The surface in question, on the head decoration protein, is mostly loops. It takes in the protein's N-terminal stretch, a pair of neighboring glycines, and a longer segment that runs from a histidine through a short strand and into a loop of mixed polar and hydrophobic residues. Our binder is a helical miniprotein of 86 residues. Every structure and outcome here is a computed prediction, with no experiment behind it.

Target: MNLQPTKIDIVSGKEFLRNNVGTEYKTGGATLDASKFTTGEYVKAGTAVYKGADGLYVPWTDPKTDEDGNTEAREGAGLTSHDVKVVEGSNPIVGVLVAGHPLENKCTGVTEGFKNAVKGYLRFDA

Starting binder: SNERLRRMKNYVAQEIFKLYYVLRRQGVRAFERGLRRFVRSFLRRWGRSKRYREIFVKEFKIRAEENNLSDEYVKLFKRILKEALQ

Modelled complex:
């Protein structure tokens, strides 16, 4: 049998992580809600996500505060572990980094709200 | 049940995701060893069900595509599965 490596556009941990010190991943990984991503495209490593109400992970958006002062809850904030393609008819499954030293400029969708939500676990070094 | 099926699919996806990193960091020989262990572990847990074995193949194909693994890896998986069922 002759296996050739796939030509893989892999974002290594080095590209969105400063180092591997203190890295922790969510136990069991996460299932992404494919309807919130683009079918046929990759969700890049280091994409900010959170756990939606149905248990599927979605792109991070800052919590909104309504007119009564109630702020949306966000659970499970983290960064996706590697590039995954959104396959038609399927929800991708990927690791979620919940602690470590990411490089903000190599991440996708990191807002001040995201940094506040993960403060103390993900340390965004320049 | 739906819960048991969900657990099986999550297990398969997590193991394929781990095997992806094994392939990248340790190469094809380590990947193949890990894949054989993965297939045996799956069969111990769910291998009595023809339905679950068929879903296993479908899930592997999907996860291979989402992780940009060529069709040769799916062919290897199917061969290993066939050998393990004999």
């Amino acid at each position: 049998m002759n296996l050739q490596p796939t030509k893989i556009d892999i974002v290594s941990g080095k590209e969105f992580l400063r180092n591997n010190v203190g890295t922790e991943y969510k136990t069991g990984g996460a299932t992404l809600d494919a309807s919130k991503f683009t079918t046929g495209e990759y969700v890049k490593a280091g994409t900010a996500v959170y756990k939606g109400a149905d248990g599927l992970y979605v792109p991070w958006t800052d919590p909104k505060t309504d007119e009564d002062g109630n702020t949306e809850a966000r659970e499970g904030a983290g960064l996706t572990s590697h590039d995954v393609k959104v396959v038609e008819g399927s929800n991708p499954i990927v690791g979620v980094l919940v602690a470590g030293h990411p490089l903000e400029n190599k991440c996708t969708g990191v807002t001040e709200g995201f940094k506040n939500a993960v403060k103390g676990y993900l340390r965004f070094d320049a | 049940s739906n819960e048991r099926l969900r657990r099986m699919k999550n297990y398969v996806a997590q193991e394929i995701f781990k095997l992806y990193y094994v392939l990248r960091r340790q190469g094809v020989r380590a990947f193949e060893r890990g894949l054989r262990r993965f297939v045996r572990s799956f069969l111990r847990r769910w291998g009595r069900s023809k339905r679950y074995r068929e879903i296993f193949v479908k899930e592997f194909k999907i996860r291979a595509e989402e992780n940009n693994l060529s069709d040769e890896y799916v062919k290897l998986f199917k061969r290993i599965l066939k050998e393990a069922l004999q």

Each mutant is built on the best design so far, called the reference, and judged against it. The starting binder is the first reference.

With R63H and N67K, the binder is predicted to hold the target less tightly. Both positions lie in helix 3, where R63 hydrogen-bonds to the backbone of target N91 and rests against I93, while N67 hydrogen-bonds to target H82. The mutant has no reliable bound pose, and either change could be responsible.

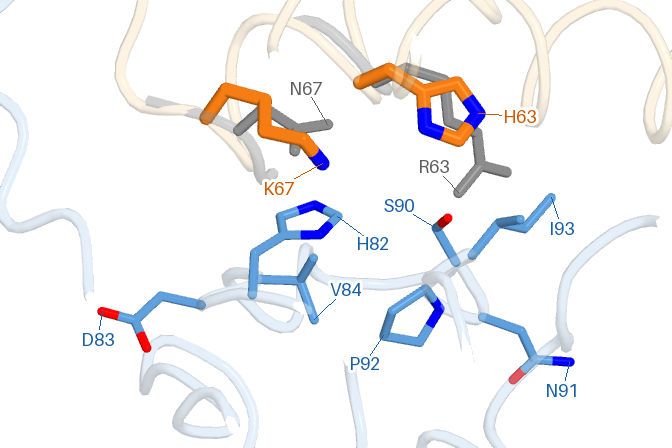
R63H and N67K overlaid on the reference pose, with old side chains gray, new ones orange, and target residues, including H82, N91 and I93, blue. The close-ups each come from a single predicted structure, whose polar contacts are dashed; the text counts only contacts that most of the models share.

For F17N, the predicted effect on binding is unfavorable. F17, in helix 1, lies against target H82 and G95, and the mutant cannot be placed with confidence. A small polar amide is probably a poor substitute for a broad ring that can cover the backbone exposed at a glycine.

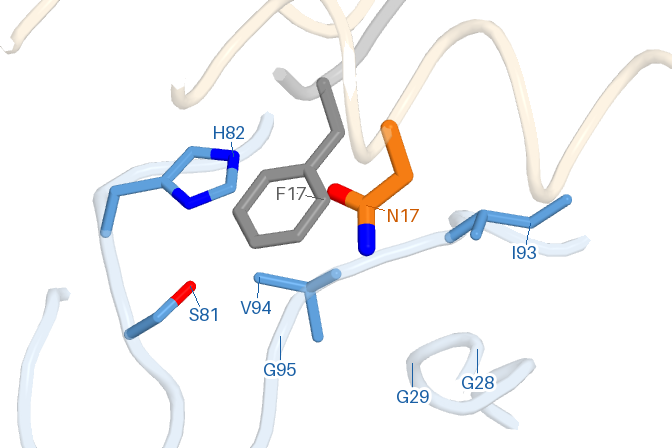
F17N with target G28, G29, H82 and G95.

The pair E66W and L76H appears detrimental to modelled binding. In helix 3, E66 makes a backbone-to-backbone hydrogen bond with target K85, touches P92 and bonds to the backbone of I93. In helix 4, L76 meets target M1 and L3. No dependable pose emerges, perhaps because of tryptophan's bulk, histidine's polarity, or both.

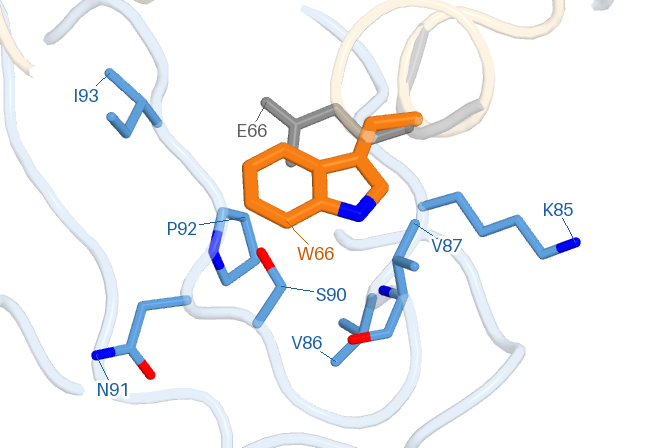
E66W overlaid on the reference pose, near target K85, P92 and I93.

With E72D, the binder is expected to bind much as before. This helix 4 residue only grazes target N2 and L3, and the shorter aspartate keeps the charge and still brushes L3. The reference stays.

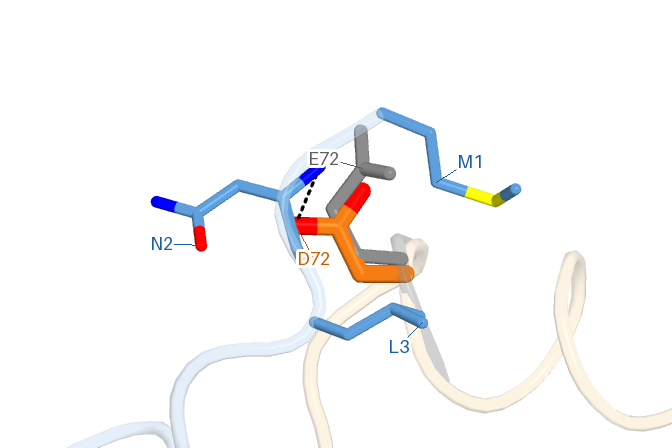
E72D beside target M1, N2 and L3.

The computed effect of R24L is favorable, and this mutant becomes the reference. Neither side chain at this helix 1 position keeps a steady hold on the target, so direct contacts don't explain the gain. Elsewhere, binder F17 leaves target H82 and picks up G28, G29 and I93, while binder A13 loosens its contact with I93.

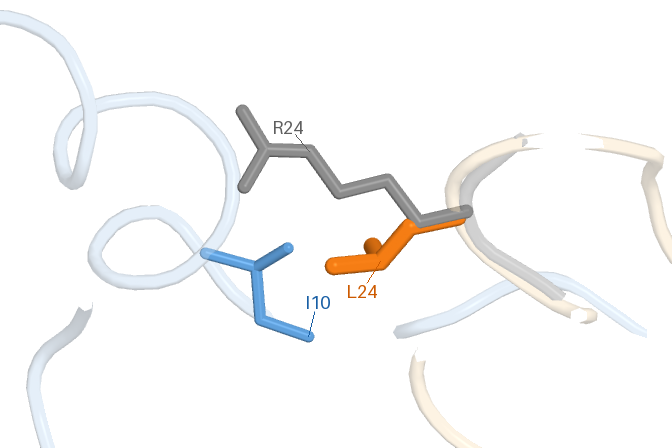
R24L near target I10, with the old binder overlaid on the new pose.

Together, R63M and E66Q appear highly detrimental to predicted binding. They remove two charges from helix 3 where it faces the target loop around N91 and I93, and no trustworthy pose remains. Methionine cannot reproduce arginine's side-chain hydrogen bond, though this mutant alone cannot separate the two changes.

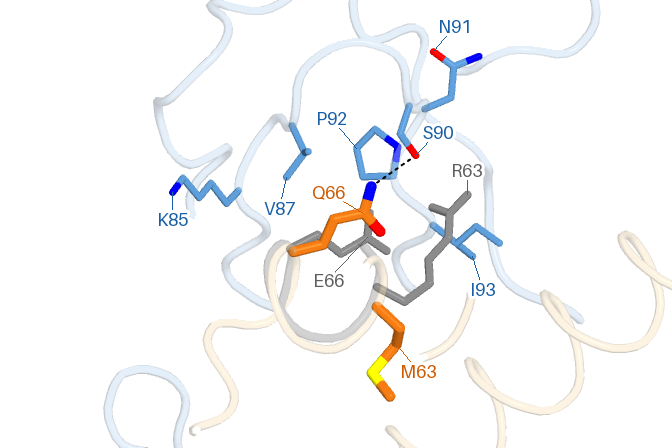
R63M and E66Q with target K85, S90, N91 and I93.

With E66Q alone, the binder is predicted to bind more tightly, giving a new reference. Glutamine keeps the contacts with target K85 and P92, adds V87, and trades the bond to I93 for hydrogen bonds to the backbone and side chain of S90. An amide can both donate and accept such bonds, which may suit this loop. Binder R63 also gains a bond to S90, and binder N68 one to target Y42. The previous loss therefore points to R63M.

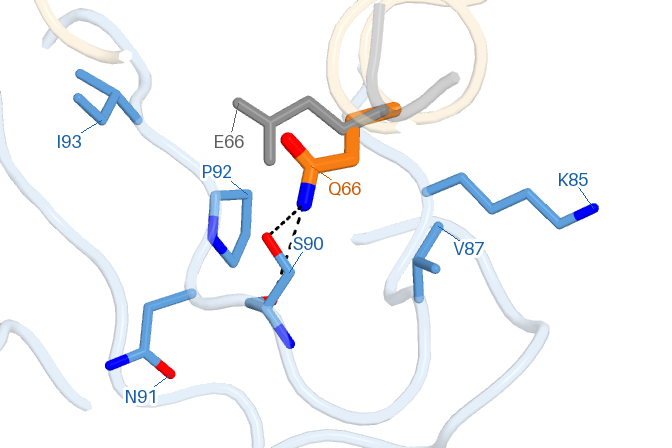
E66Q with target K85, V87, S90 and P92.

For N67M with L69I, the predicted effect is strongly unfavorable. M67 merely brushes target H82, where asparagine made a hydrogen bond, and loop position 69 has no lasting contact before or after. The binder shifts, its Y20 loses contact with H82, and its Y21 loses hydrogen bonds to target S81 and H82. Either change could drive the rearrangement.

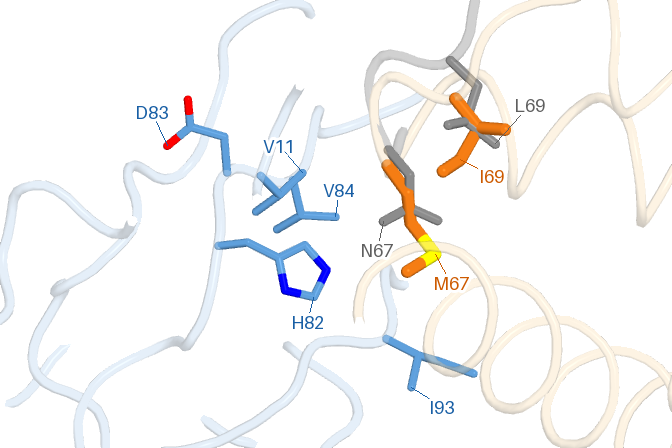
N67M and L69I with target H82, D83 and V84.

R63L with Y73G appears very damaging in the prediction, leaving no credible pose. Leucine cannot supply R63's hydrogen bonds to target S90 and N91. Glycine removes the ring that rested on target I8 and may also loosen helix 4.

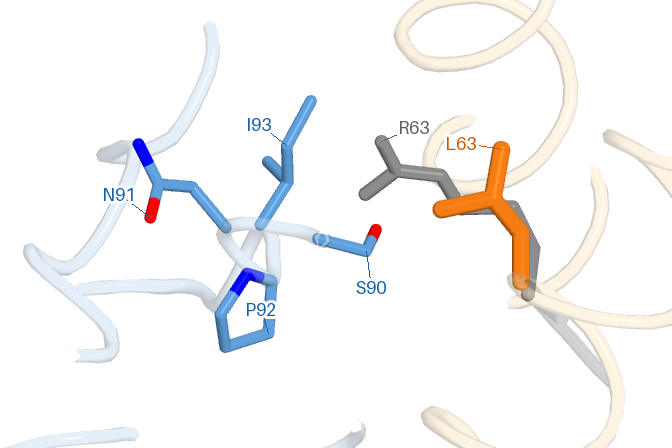
R63L overlaid on the reference pose, near target S90 and N91.

With E65D, the binder is expected to bind far less tightly. This helix 3 residue keeps its salt bridge to target K85 but no longer nestles against K85 and V87. Aspartate is one methylene shorter, which suggests that reach and nonpolar contact matter even when charge is preserved.

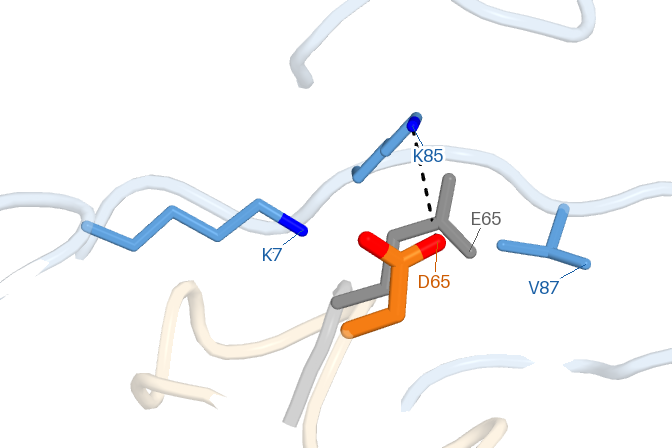
E65D with target K7, K85 and V87.

The computed effect of Y21M with N68G is favorable, and both enter the reference. In helix 1, M21 gives up tyrosine's hydrogen bonds to target S81 and H82 and only skims H82. In the loop after helix 3, position 68 exchanges its contacts with target Y42 for a backbone hydrogen bond to T6. The pose shifts, possibly helped by glycine's flexibility, but neither change can be credited alone.

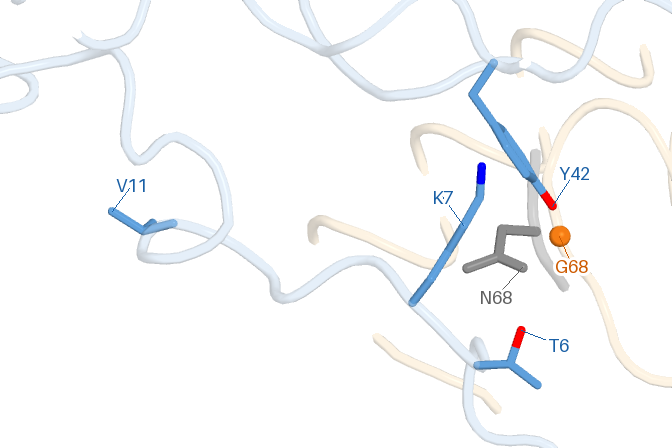
N68G with target T6, K7 and Y42.

A13I appears strongly detrimental to modelled binding. In helix 1, isoleucine presses against target I93, which alanine hardly reached. Binder L24 gains contact with target H82, while binder E65 loses its packing against K85. These contacts don't readily explain so large a drop, although the added bulk may disturb how the binder sits.

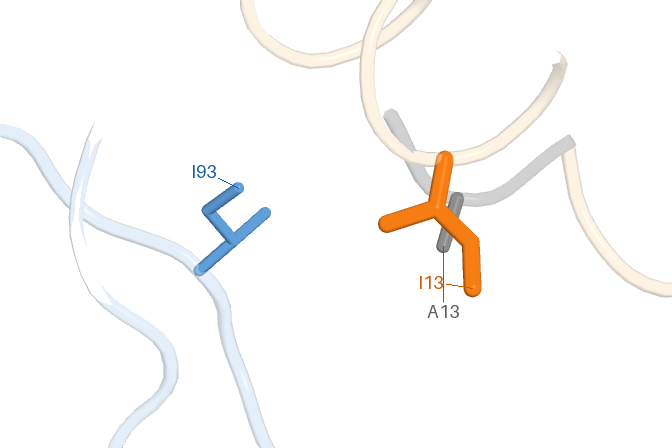
A13I beside target I93.

With G68Y, the binder is predicted to bind more weakly. Tyrosine reaches target D9, D83, V84 and K85, but the backbone bond to T6 disappears. The binder's loop may need a shape that glycine adopts more easily.

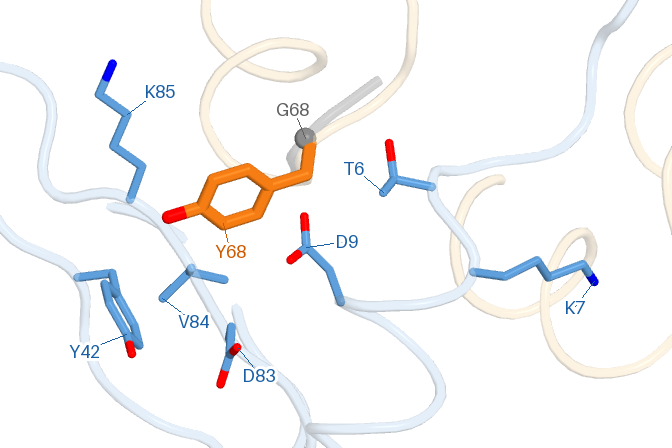
G68Y with target T6, D9, D83, V84 and K85.

For Y20L with L24R, the predicted effect is favorable, and this helix 1 pair is carried forward. L20 lets go of target H82, while the restored R24 touches both H82 and I8, where leucine touched only I8. Binder Y73 gains contact with target T6, and binder N67 loses its bond to H82. Since leucine was preferred at 24 earlier, either the surroundings now suit arginine or Y20L supplies the gain.

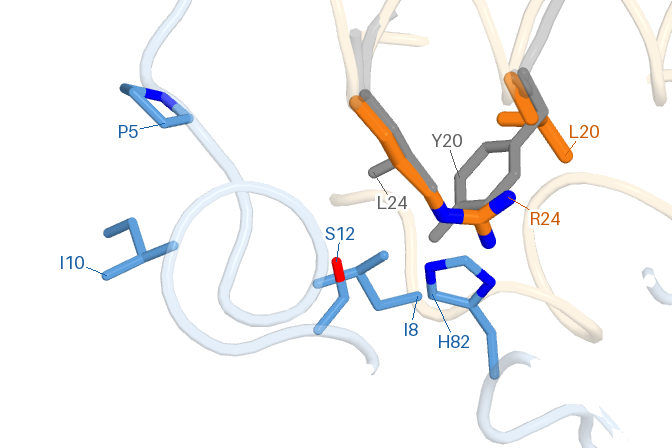
Y20L and L24R with target I8, I10 and H82.

R29E appears inconsequential for predicted binding and is not kept. Neither side chain at this helix 2 position engages the target steadily, which probably explains why reversing the charge matters so little.

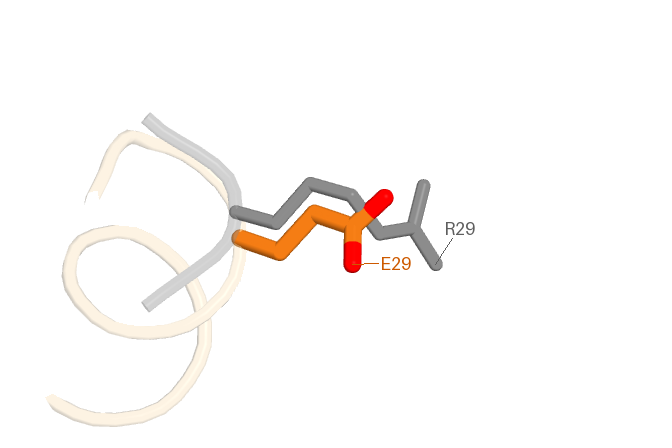
R29E, with no target residue near enough to draw.

With R63Y and Y73E, the binder is expected to bind much more weakly, and its pose becomes uncertain. A rigid ring replaces the arginine that bonds to target S90 and N91, while a charge replaces the ring lying against target L3 and T6. Both are plausible costs.

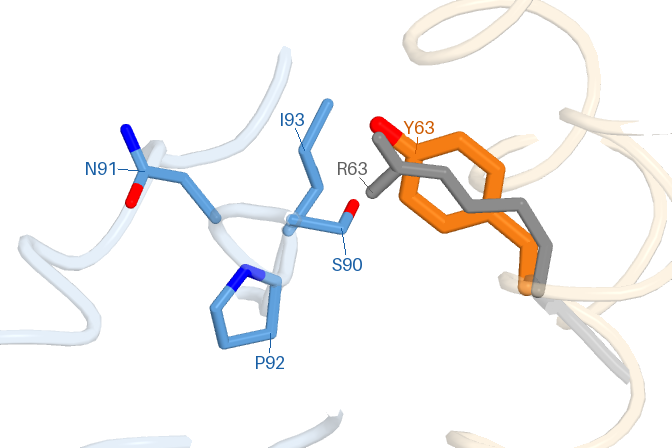
R63Y with target S90, N91, P92 and I93.

The computed effect of F17R with R63Q is strongly unfavorable, again without a reliable pose. Position 17 brings a charge to the patch formed by target G28, G29, I93, V94 and G95. At 63, glutamine may be too short to bridge target S90 and N91. Their separate contributions are unknown.

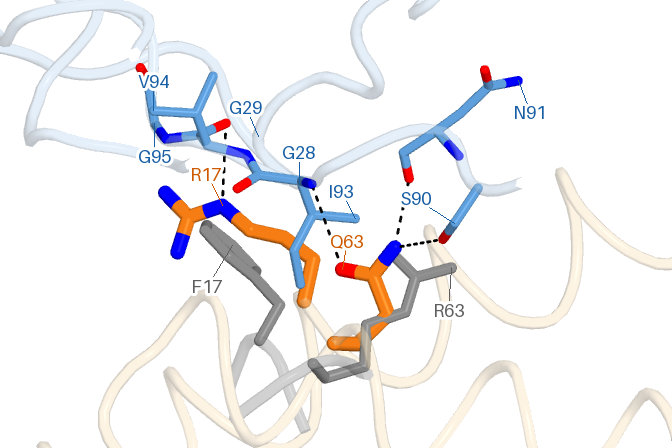
F17R and R63Q with target G28, G29, S90, N91 and G95.

The best design overall carries Y20L, Y21M, E66Q and N68G, with position 24 back at arginine. It ranks far above the start in predicted binding, and its interface is modelled with confidence.

Final binder: SNERLRRMKNYVAQEIFKLLMVLRRQGVRAFERGLRRFVRSFLRRWGRSKRYREIFVKEFKIRAEQNGLSDEYVKLFKRILKEALQ

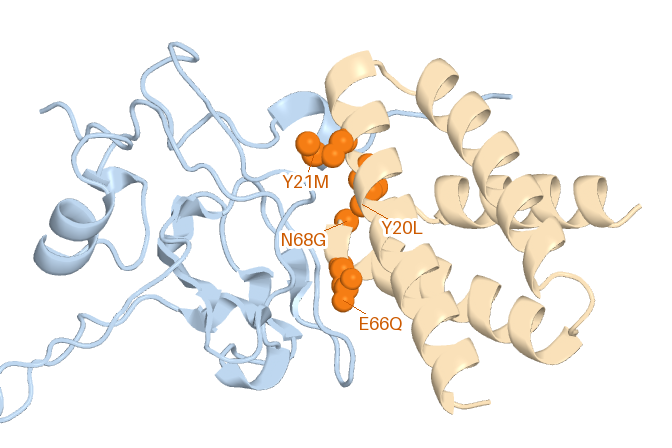
The final complex, with the target pale blue, the binder pale orange, and side chains that differ from the start as orange spheres.

What does this target want? The predictions favor a binder whose helix 3 follows the target from K85 to P92. That means arginine at 63 to bond with target S90 and N91, glutamate at 65 to reach both K85 and V87, and glutamine at 66 to bond with S90 while its backbone pairs with K85. In helix 1, they favor phenylalanine at 17, spread over the target's glycines, I93 and V94, and a small residue at 13. In helix 4, Y73 and L76 cover the target's N-terminal stretch, though neither is tested alone.

The predictions also favor glycine at binder position 68, with leucine and methionine replacing the tyrosines at 20 and 21, bearing in mind that each arrives as half of a pair. Positions 29 and 72 tolerate the changes tried. What they argue against is a polar or charged residue at 17, bulk at 13 or 68, a shorter acid at 65, and replacing R63, since every mutant lacking that arginine fares worse.